Side-chain requirements of a minibinder against an Anaerolineae DUF5667 protein

The binder covers a largely helical surface on its target, a DUF5667 domain-containing protein from Anaerolineae. Two helical stretches, distant in sequence, present acidic and neutral polar side chains interspersed with hydrophobic ones, and a loop completes the site. The binder is a 77-residue minibinder that meets this surface through its first two helices and adjoining loops.

Target sequence, possibly one domain of the protein: MRHVIRYCWVAVMLVVGACASEGGTPLPPLTVSPPPTPNFTGDCASSRDLADWLQYSTFYVTDFARVMSEAAAKGKGDMYKDVILMGRMRADYGGIAAPDCAEAAHTLLVNAMSEAVSNFQAYINGEADSLGNTVAQVLGQLDEVSAIQTDLNTRLENQLQQQQTGS

Starting binder sequence: MDKDKLKVLIIKFFILMARGDLKITKKAAKLLNELDDADDDDVKKIYKKLKKLVKKAIKKYGSKDIKKILKLLKKLD

Backbone model:
Amino acid sequence: MRHVIRYCWVAVMLVVGACASEGGTPLPPLTVSPPPTPNFTGDCASSRDLADWLQYSTFYVTDFARVMSEAAAKGKGDMYKDVILMGRMRADYGGIAAPDCAEAAHTLLVNAMSEAVSNFQAYINGEADSLGNTVAQVLGQLDEVSAIQTDLNTRLENQLQQQQTGS
Amino acid sequence: MDKDKLKVLIIKFFILMARGDLKITKKAAKLLNELDDADDDDVKKIYKKLKKLVKKAIKKYGSKDIKKILKLLKKLD
């Protein structure tokens, strides 16, 4: 799959080049390529699904926090493309299903992203005077997501330990 | 080397570094992507890369939580 994707990207680059010529701030360099969209079953008894969700969600916690913080450091007139990117990240992440044990963290992450996008839009529209409280509040929510992810990763570790006794 | 246990430790490190250091976090995410399709020889390479990366993070940040991850990695070997 990944090897075939390398050979196909020449043709995709020609098409993307035509679309990407609009010159907006491209997506900031993500930590790496985004992990593949997970194929969740909705069941946390699946160690694979829980691990894949933890990997995917932590990518978005990391990258959303960075994009938001960098945007907040810019002038009001210089951040609109960053806010579009934040909205895209929220839409992309919000479109996945989470494993059942991760629903609280998933909902919190989506809500944190939504609050950030809404408040940044209000700021660039002149409807809010500052972003400082927004940034601090959203970063606190992302810390709470990270705490839940840590607990879920401990659950995953325990599940793998128990599975070793069967084989 | 247990591939699933290694993945849990990389995720633990990734969550911990998520808002700390972009360069280290980028490398951790790359190791996670590589692990999914890794054979036994590649798993050993990923383990060594993770161990080096965790040691670099300890030197840079000195965090108790990061030191705990190194201890867990040594147990995995």

At the outset, binder helix 1 lies against both helical stretches, around target A51 to F59 and Q149 to Q164. The following loop reaches target L139 and D143, while helix 2 meets target Q55, T62 and R66 and the target's loop at T31 and V32. All structures and outcomes described here are computed, and none is measured. Each variant is made from and compared with the baseline, the best design up to that point.

1. The D4->N + L22->F variant is predicted to bind far worse than the starting design and is dropped. In the baseline, binder D4 in helix 1 rests against target L160, and binder L22 in helix 2 against target R66. The variant cannot be placed reliably on the target. Either the lost charge or the bulkier ring could be responsible.

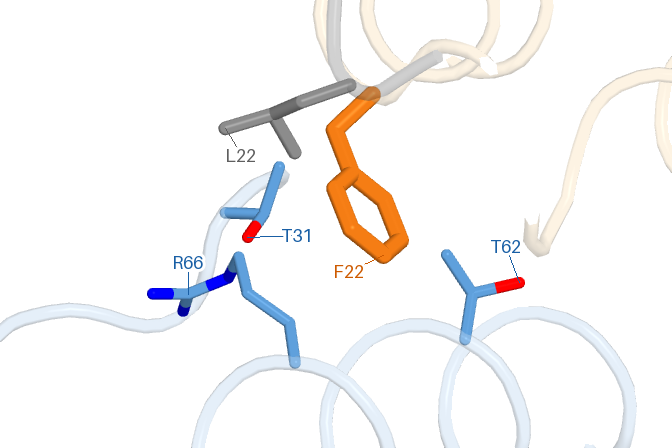
Binder L22->F near target T31, T62 and R66, with the old side chain in gray, the new one in orange and target residues in blue. These views use one predicted model apiece and draw its polar contacts as dashes; a bond that most other predictions lack is treated as absent in the text.

2. I15->V + K30->F greatly impairs predicted binding and is set aside. Binder I15 in helix 1 originally sits against target T58 and Q149, and binder K30 in helix 2 against target V32. No dependable arrangement emerges for the variant. Valine, one carbon smaller, may underfill the space at position 15, although its effect cannot be separated from that of the phenylalanine.

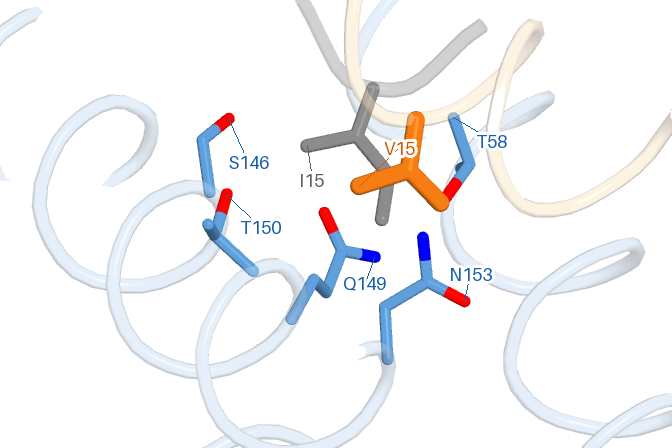
Binder I15->V with target T58, S146, Q149, T150 and N153.

3. Grafting K12->R + F14->R onto the baseline greatly improves its modelled grip, and both helix 1 substitutions are carried forward. Binder R12 keeps the lysine's salt bridge to target E157. Binder F14 lies against target T58 and F59, whereas R14 only grazes these and T62, and binder R19 loses contact with target A65. Arginine's guanidinium group may pair better with the glutamate, but the contacts do not explain so large a gain, and neither substitution can be credited alone.

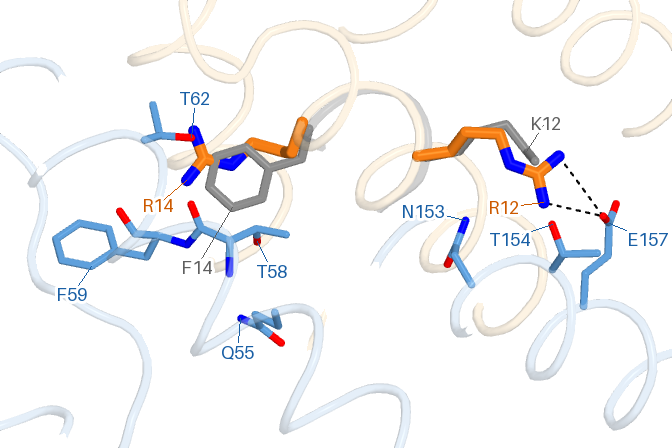
Binder K12->R + F14->R with target T58, F59, T62, N153 and E157.

4. K5->S + K30->D likely makes a looser binder, by prediction, and the baseline stands. Binder K5 in helix 1 brushes target Q164, and binder K30 brushes target V32, while neither replacement holds a steady contact. Shorter side chains may fail to reach, and the more negative charge may suit this acidic site poorly.

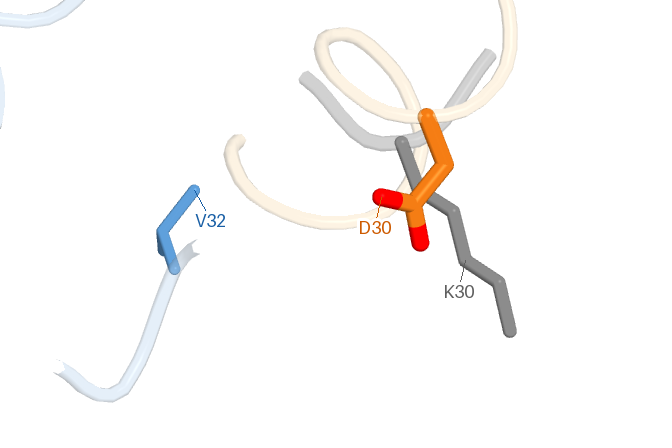
Binder K30->D with target V32.

5. The R14->P + L32->I variant is predicted to bind far worse and is discarded. In helix 2, binder I32 meets target Q55 as the leucine does, but P14 retains only a glancing contact with target T58. Binder K7 leaves target A51, and target N153 loses both its backbone hydrogen bond with binder V8 and its packing with binder I11. These losses along helix 1 suggest distortion by proline, despite a new contact between binder I15 and target T150.

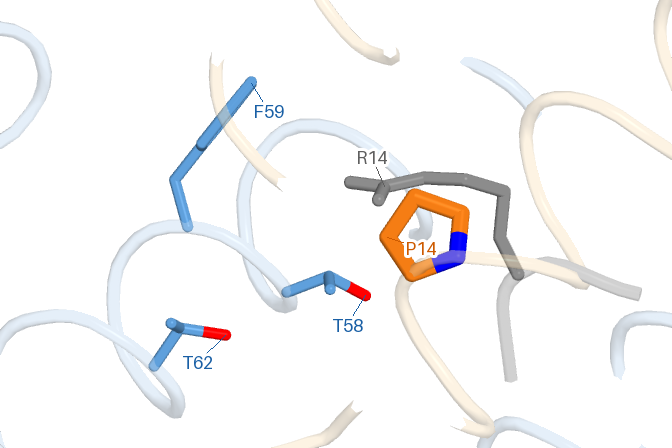
Binder R14->P with target T58, F59 and T62.

6. A18->E sharply impairs computed binding and is not retained. Binder A18, in the loop after helix 1, lightly touches target V61, T62 and S146. Glutamate packs against target V61 and hydrogen-bonds to S146, but binder I15 loses its contact with that serine. The larger, charged side chain may gain its contacts at the expense of its neighbour's fit.

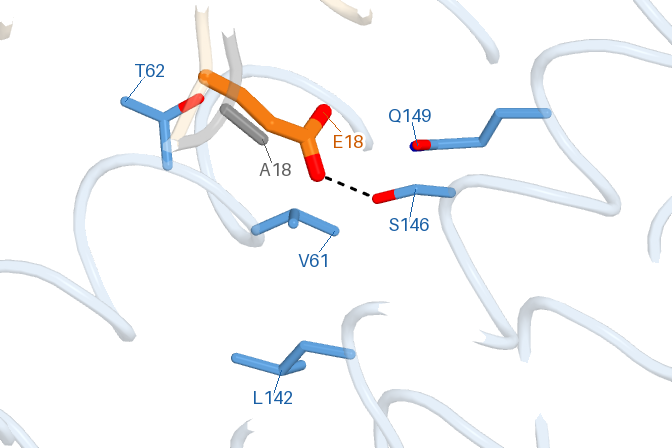
Binder A18->E with target V61, T62, L142, S146 and Q149.

7. Introducing R19->P + K26->D greatly loosens the modelled grip, so the baseline is unchanged. From the loop, binder R19 packs against target L139, hydrogen-bonds to its backbone and forms a salt bridge with target D143. Binder K26 in helix 2 rests on target T31. The variant has no trustworthy placement. Proline can reproduce neither polar interaction, a plausible cause, though the charge reversal may also contribute.

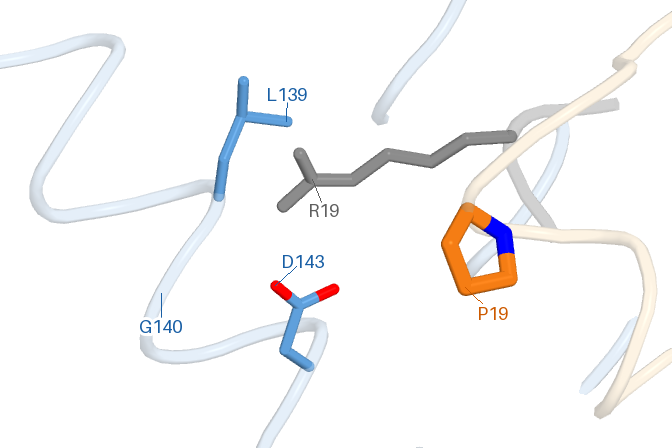
Binder R19->P, with the variant laid onto the earlier design's pose, near target L139, G140 and D143.

8. A18->V is expected to make a far looser binder and is dropped. Valine turns alanine's light contacts with target V61 and T62 into firm packing, yet binder I15 leaves target T58, and binder R19 loses its hydrogen bond to the backbone of target L139. Since both a charged and a hydrophobic replacement disturb neighbouring contacts, size is the probable constraint at position 18.

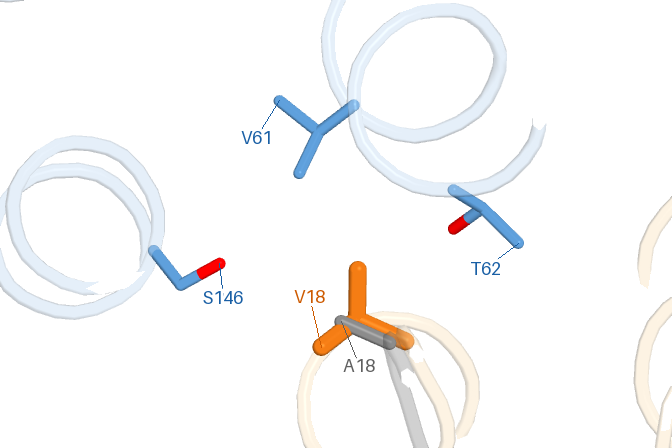
Binder A18->V with target V61, T62 and S146.

9. The R14->T variant binds far worse in prediction and is rejected. Threonine sits against target T58, replacing arginine's faint contacts with target T58, F59 and T62. Elsewhere, binder K7 loses its hydrogen bond to target Q55, binder I15 its packing with target S146, and binder R19 its bond to the backbone of target L139. Threonine, like proline, suits a helix less well than arginine and may alter how helix 1 sits.

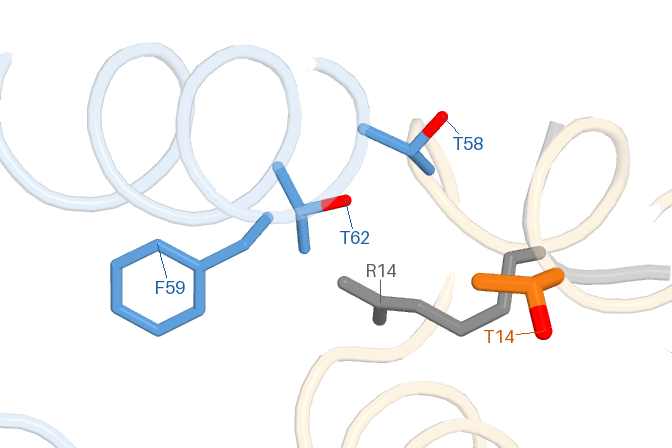
Binder R14->T with target T58, F59 and T62.

10. D2->K + R12->E severely impairs predicted binding and is not kept. In the baseline, binder D2 in the N-terminal loop hydrogen-bonds to target Q164, and binder R12 pairs with target E157. The variant's position on the target is uncertain. A glutamate facing target E157 would presumably turn attraction into repulsion, but the two charge reversals are not tested separately.

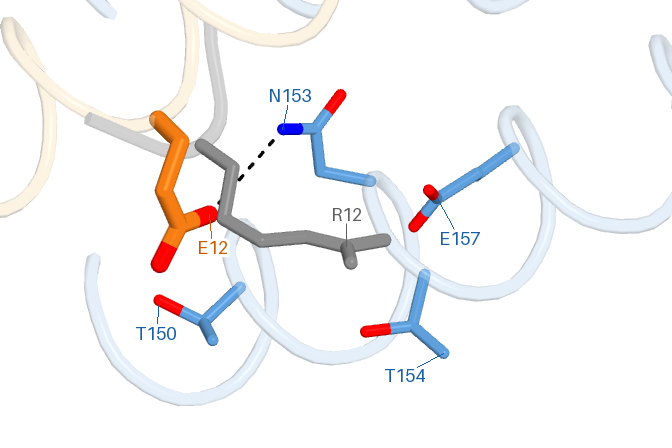
Binder R12->E with target T150, N153, T154 and E157.

11. Grafting R19->K onto the baseline greatly loosens its computed grip, and arginine stays. Lysine preserves the salt bridge with target D143 but loses both the packing against target L139 and the hydrogen bond to its backbone. Positive charge alone therefore seems insufficient: arginine's longer reach and multiple donors probably let it engage both target residues at once.

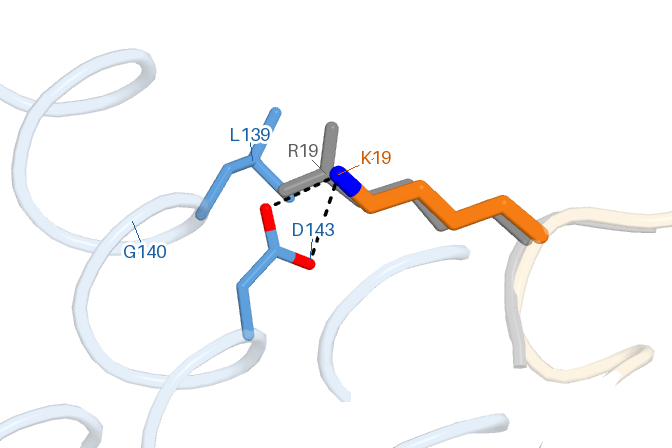
Binder R19->K with target L139, G140 and D143.

12. R12->S is expected to give a far looser binder and is set aside. Serine cannot form arginine's salt bridge with target E157, and no reliable complex is obtained. As a lone substitution, it shows that the prediction suffers when this arginine is removed, even without a repelling charge in its place.

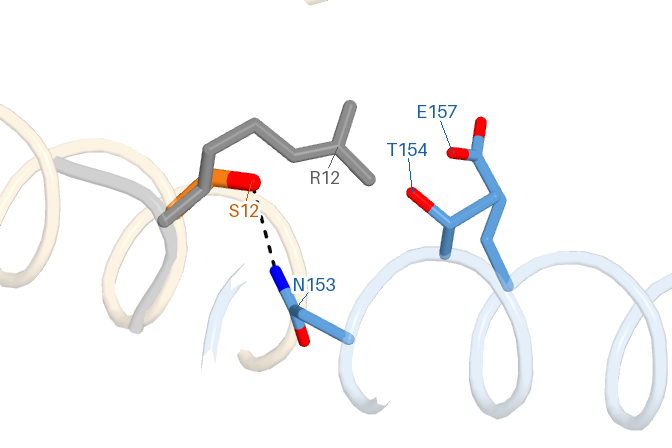
Binder R12->S with target N153, T154 and E157.

13. The V8->A variant is predicted to bind better and becomes the baseline. In helix 1, alanine keeps valine's backbone hydrogen bond with target N153 and its packing against target L156, but no longer touches target E157. Binder K5 gains contact with target L160, while binder D2 loses its bond to target Q164. The smaller side chain, which also favors helix formation, may let this end of the helix settle more comfortably.

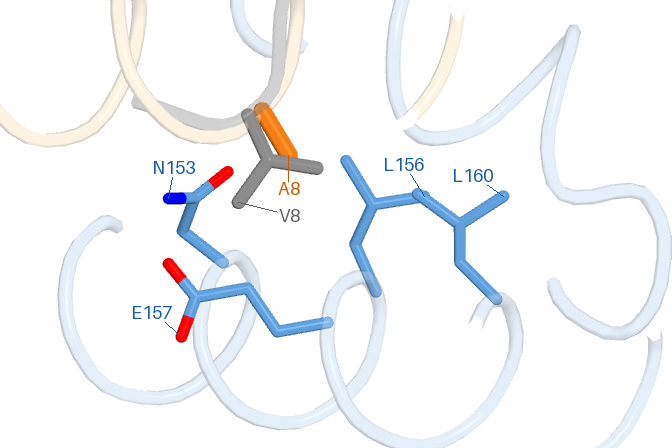
Binder V8->A with target N153, L156, E157 and L160.

14. K26->L + D77->S strongly impairs modelled binding and is discarded. Binder L26 lies against target V32 where lysine meets target T31, and binder L22 also loses contact with that threonine. Binder position 77, at the C terminus, has no lasting target contact in either form. A poorer fit of helix 2 against the target's loop is plausible, though an indirect effect of the serine cannot be excluded.

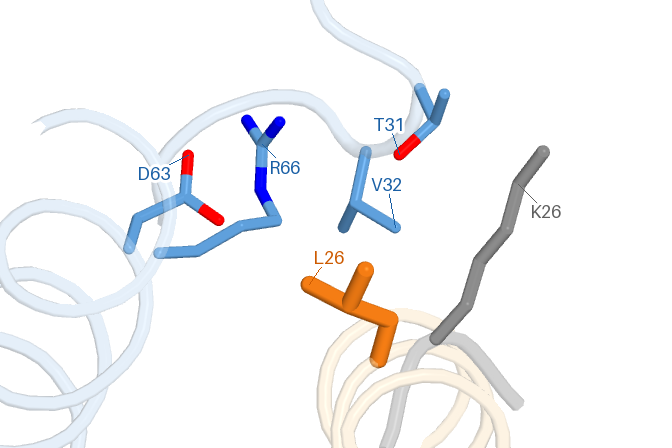
Binder K26->L with target T31, V32, D63 and R66.

15. Introducing D36->N leaves the predicted grip essentially unchanged, and aspartate stays. Binder D36 in helix 2 hydrogen-bonds to target Q55 while lying near the like charge of target D52. Asparagine keeps the bond and removes the charge, so the repulsion appears to cost little.

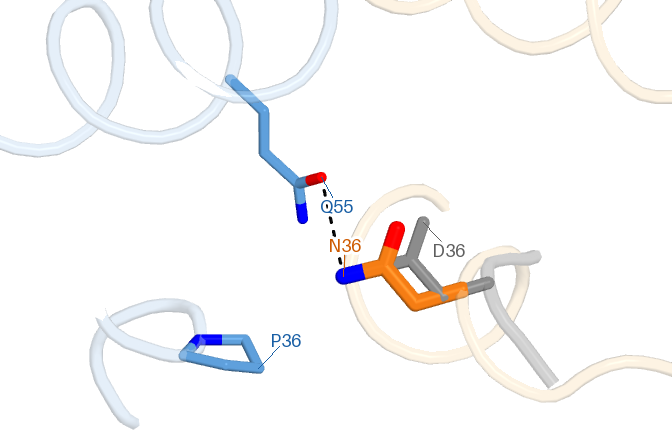
Binder D36->N with target P36 and Q55.

16. I15->T is expected to make a much looser binder and is dropped. Binder I15 nestles among target T58, S146 and Q149, whereas the variant finds no well-defined placement. Threonine is smaller and more polar than isoleucine. Together with the earlier valine variant, this suggests a need for hydrophobic bulk here, even though the surrounding target residues are polar.

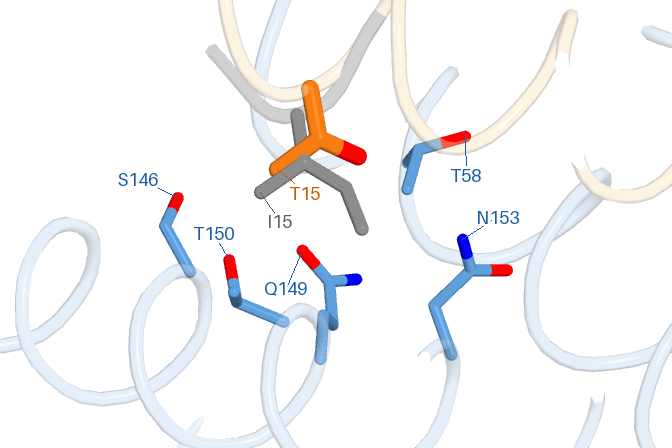
Binder I15->T with target T58, S146, Q149, T150 and N153.

17. The K5->M variant brings no clear gain or loss in predicted binding and is not adopted. Binder K5 rests on target L160 and hydrogen-bonds to target Q164, while methionine gives up that bond and lies against target E157 and L160. Binder I11, I15 and K26 gain contacts with target Q55, N153 and V32, respectively. The added packing may roughly offset the lost polar interaction.

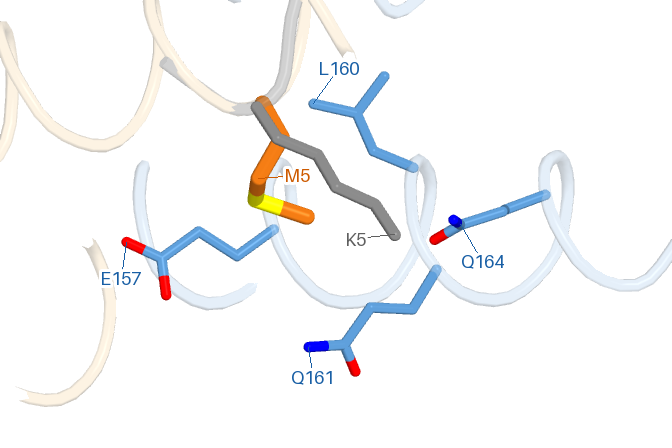
Binder K5->M with target E157, L160, Q161 and Q164.

The best design overall is variant 13, which carries V8->A + K12->R + F14->R. It is predicted to bind far better than the starting design, and its interface is modelled with confidence.

Final binder sequence: MDKDKLKALIIRFRILMARGDLKITKKAAKLLNELDDADDDDVKKIYKKLKKLVKKAIKKYGSKDIKKILKLLKKLD

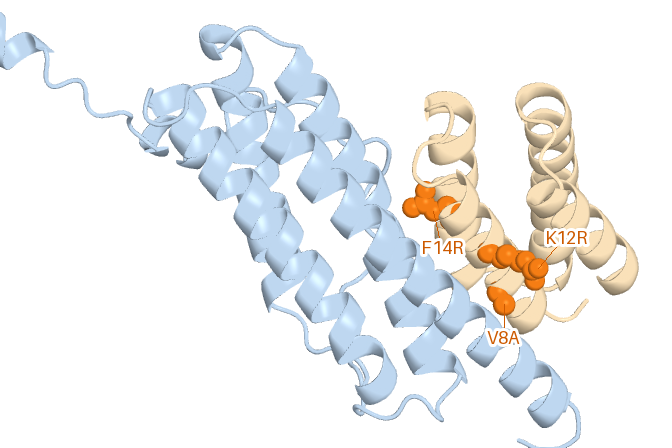
The whole final complex, with the target in pale blue, the binder in pale orange and the side chains changed by V8->A + K12->R + F14->R as orange spheres.

The predictions favor an interface carried by binder helix 1 and the loop after it. Two binder arginines meet target acids: R12 pairs with E157, and R19 links D143 with the backbone of L139, a role lysine does not fill. Between them, binder position 15 favors the hydrophobic bulk of isoleucine, and position 14 favors arginine over threonine despite its light contacts. Alanine is the preferred residue of those tried at binder positions 8 and 18. Binder K7, I11 and N33 also contact the target but are never varied, while position 5 accepts lysine or methionine and position 36 aspartate or asparagine. The predictions argue against removing either acid-facing arginine, enlarging position 18, or making position 15 smaller and more polar. Less certainly, since the evidence comes from paired substitutions, they also disfavor proline in helix 1 and replacement of the binder lysines at positions 26 and 30.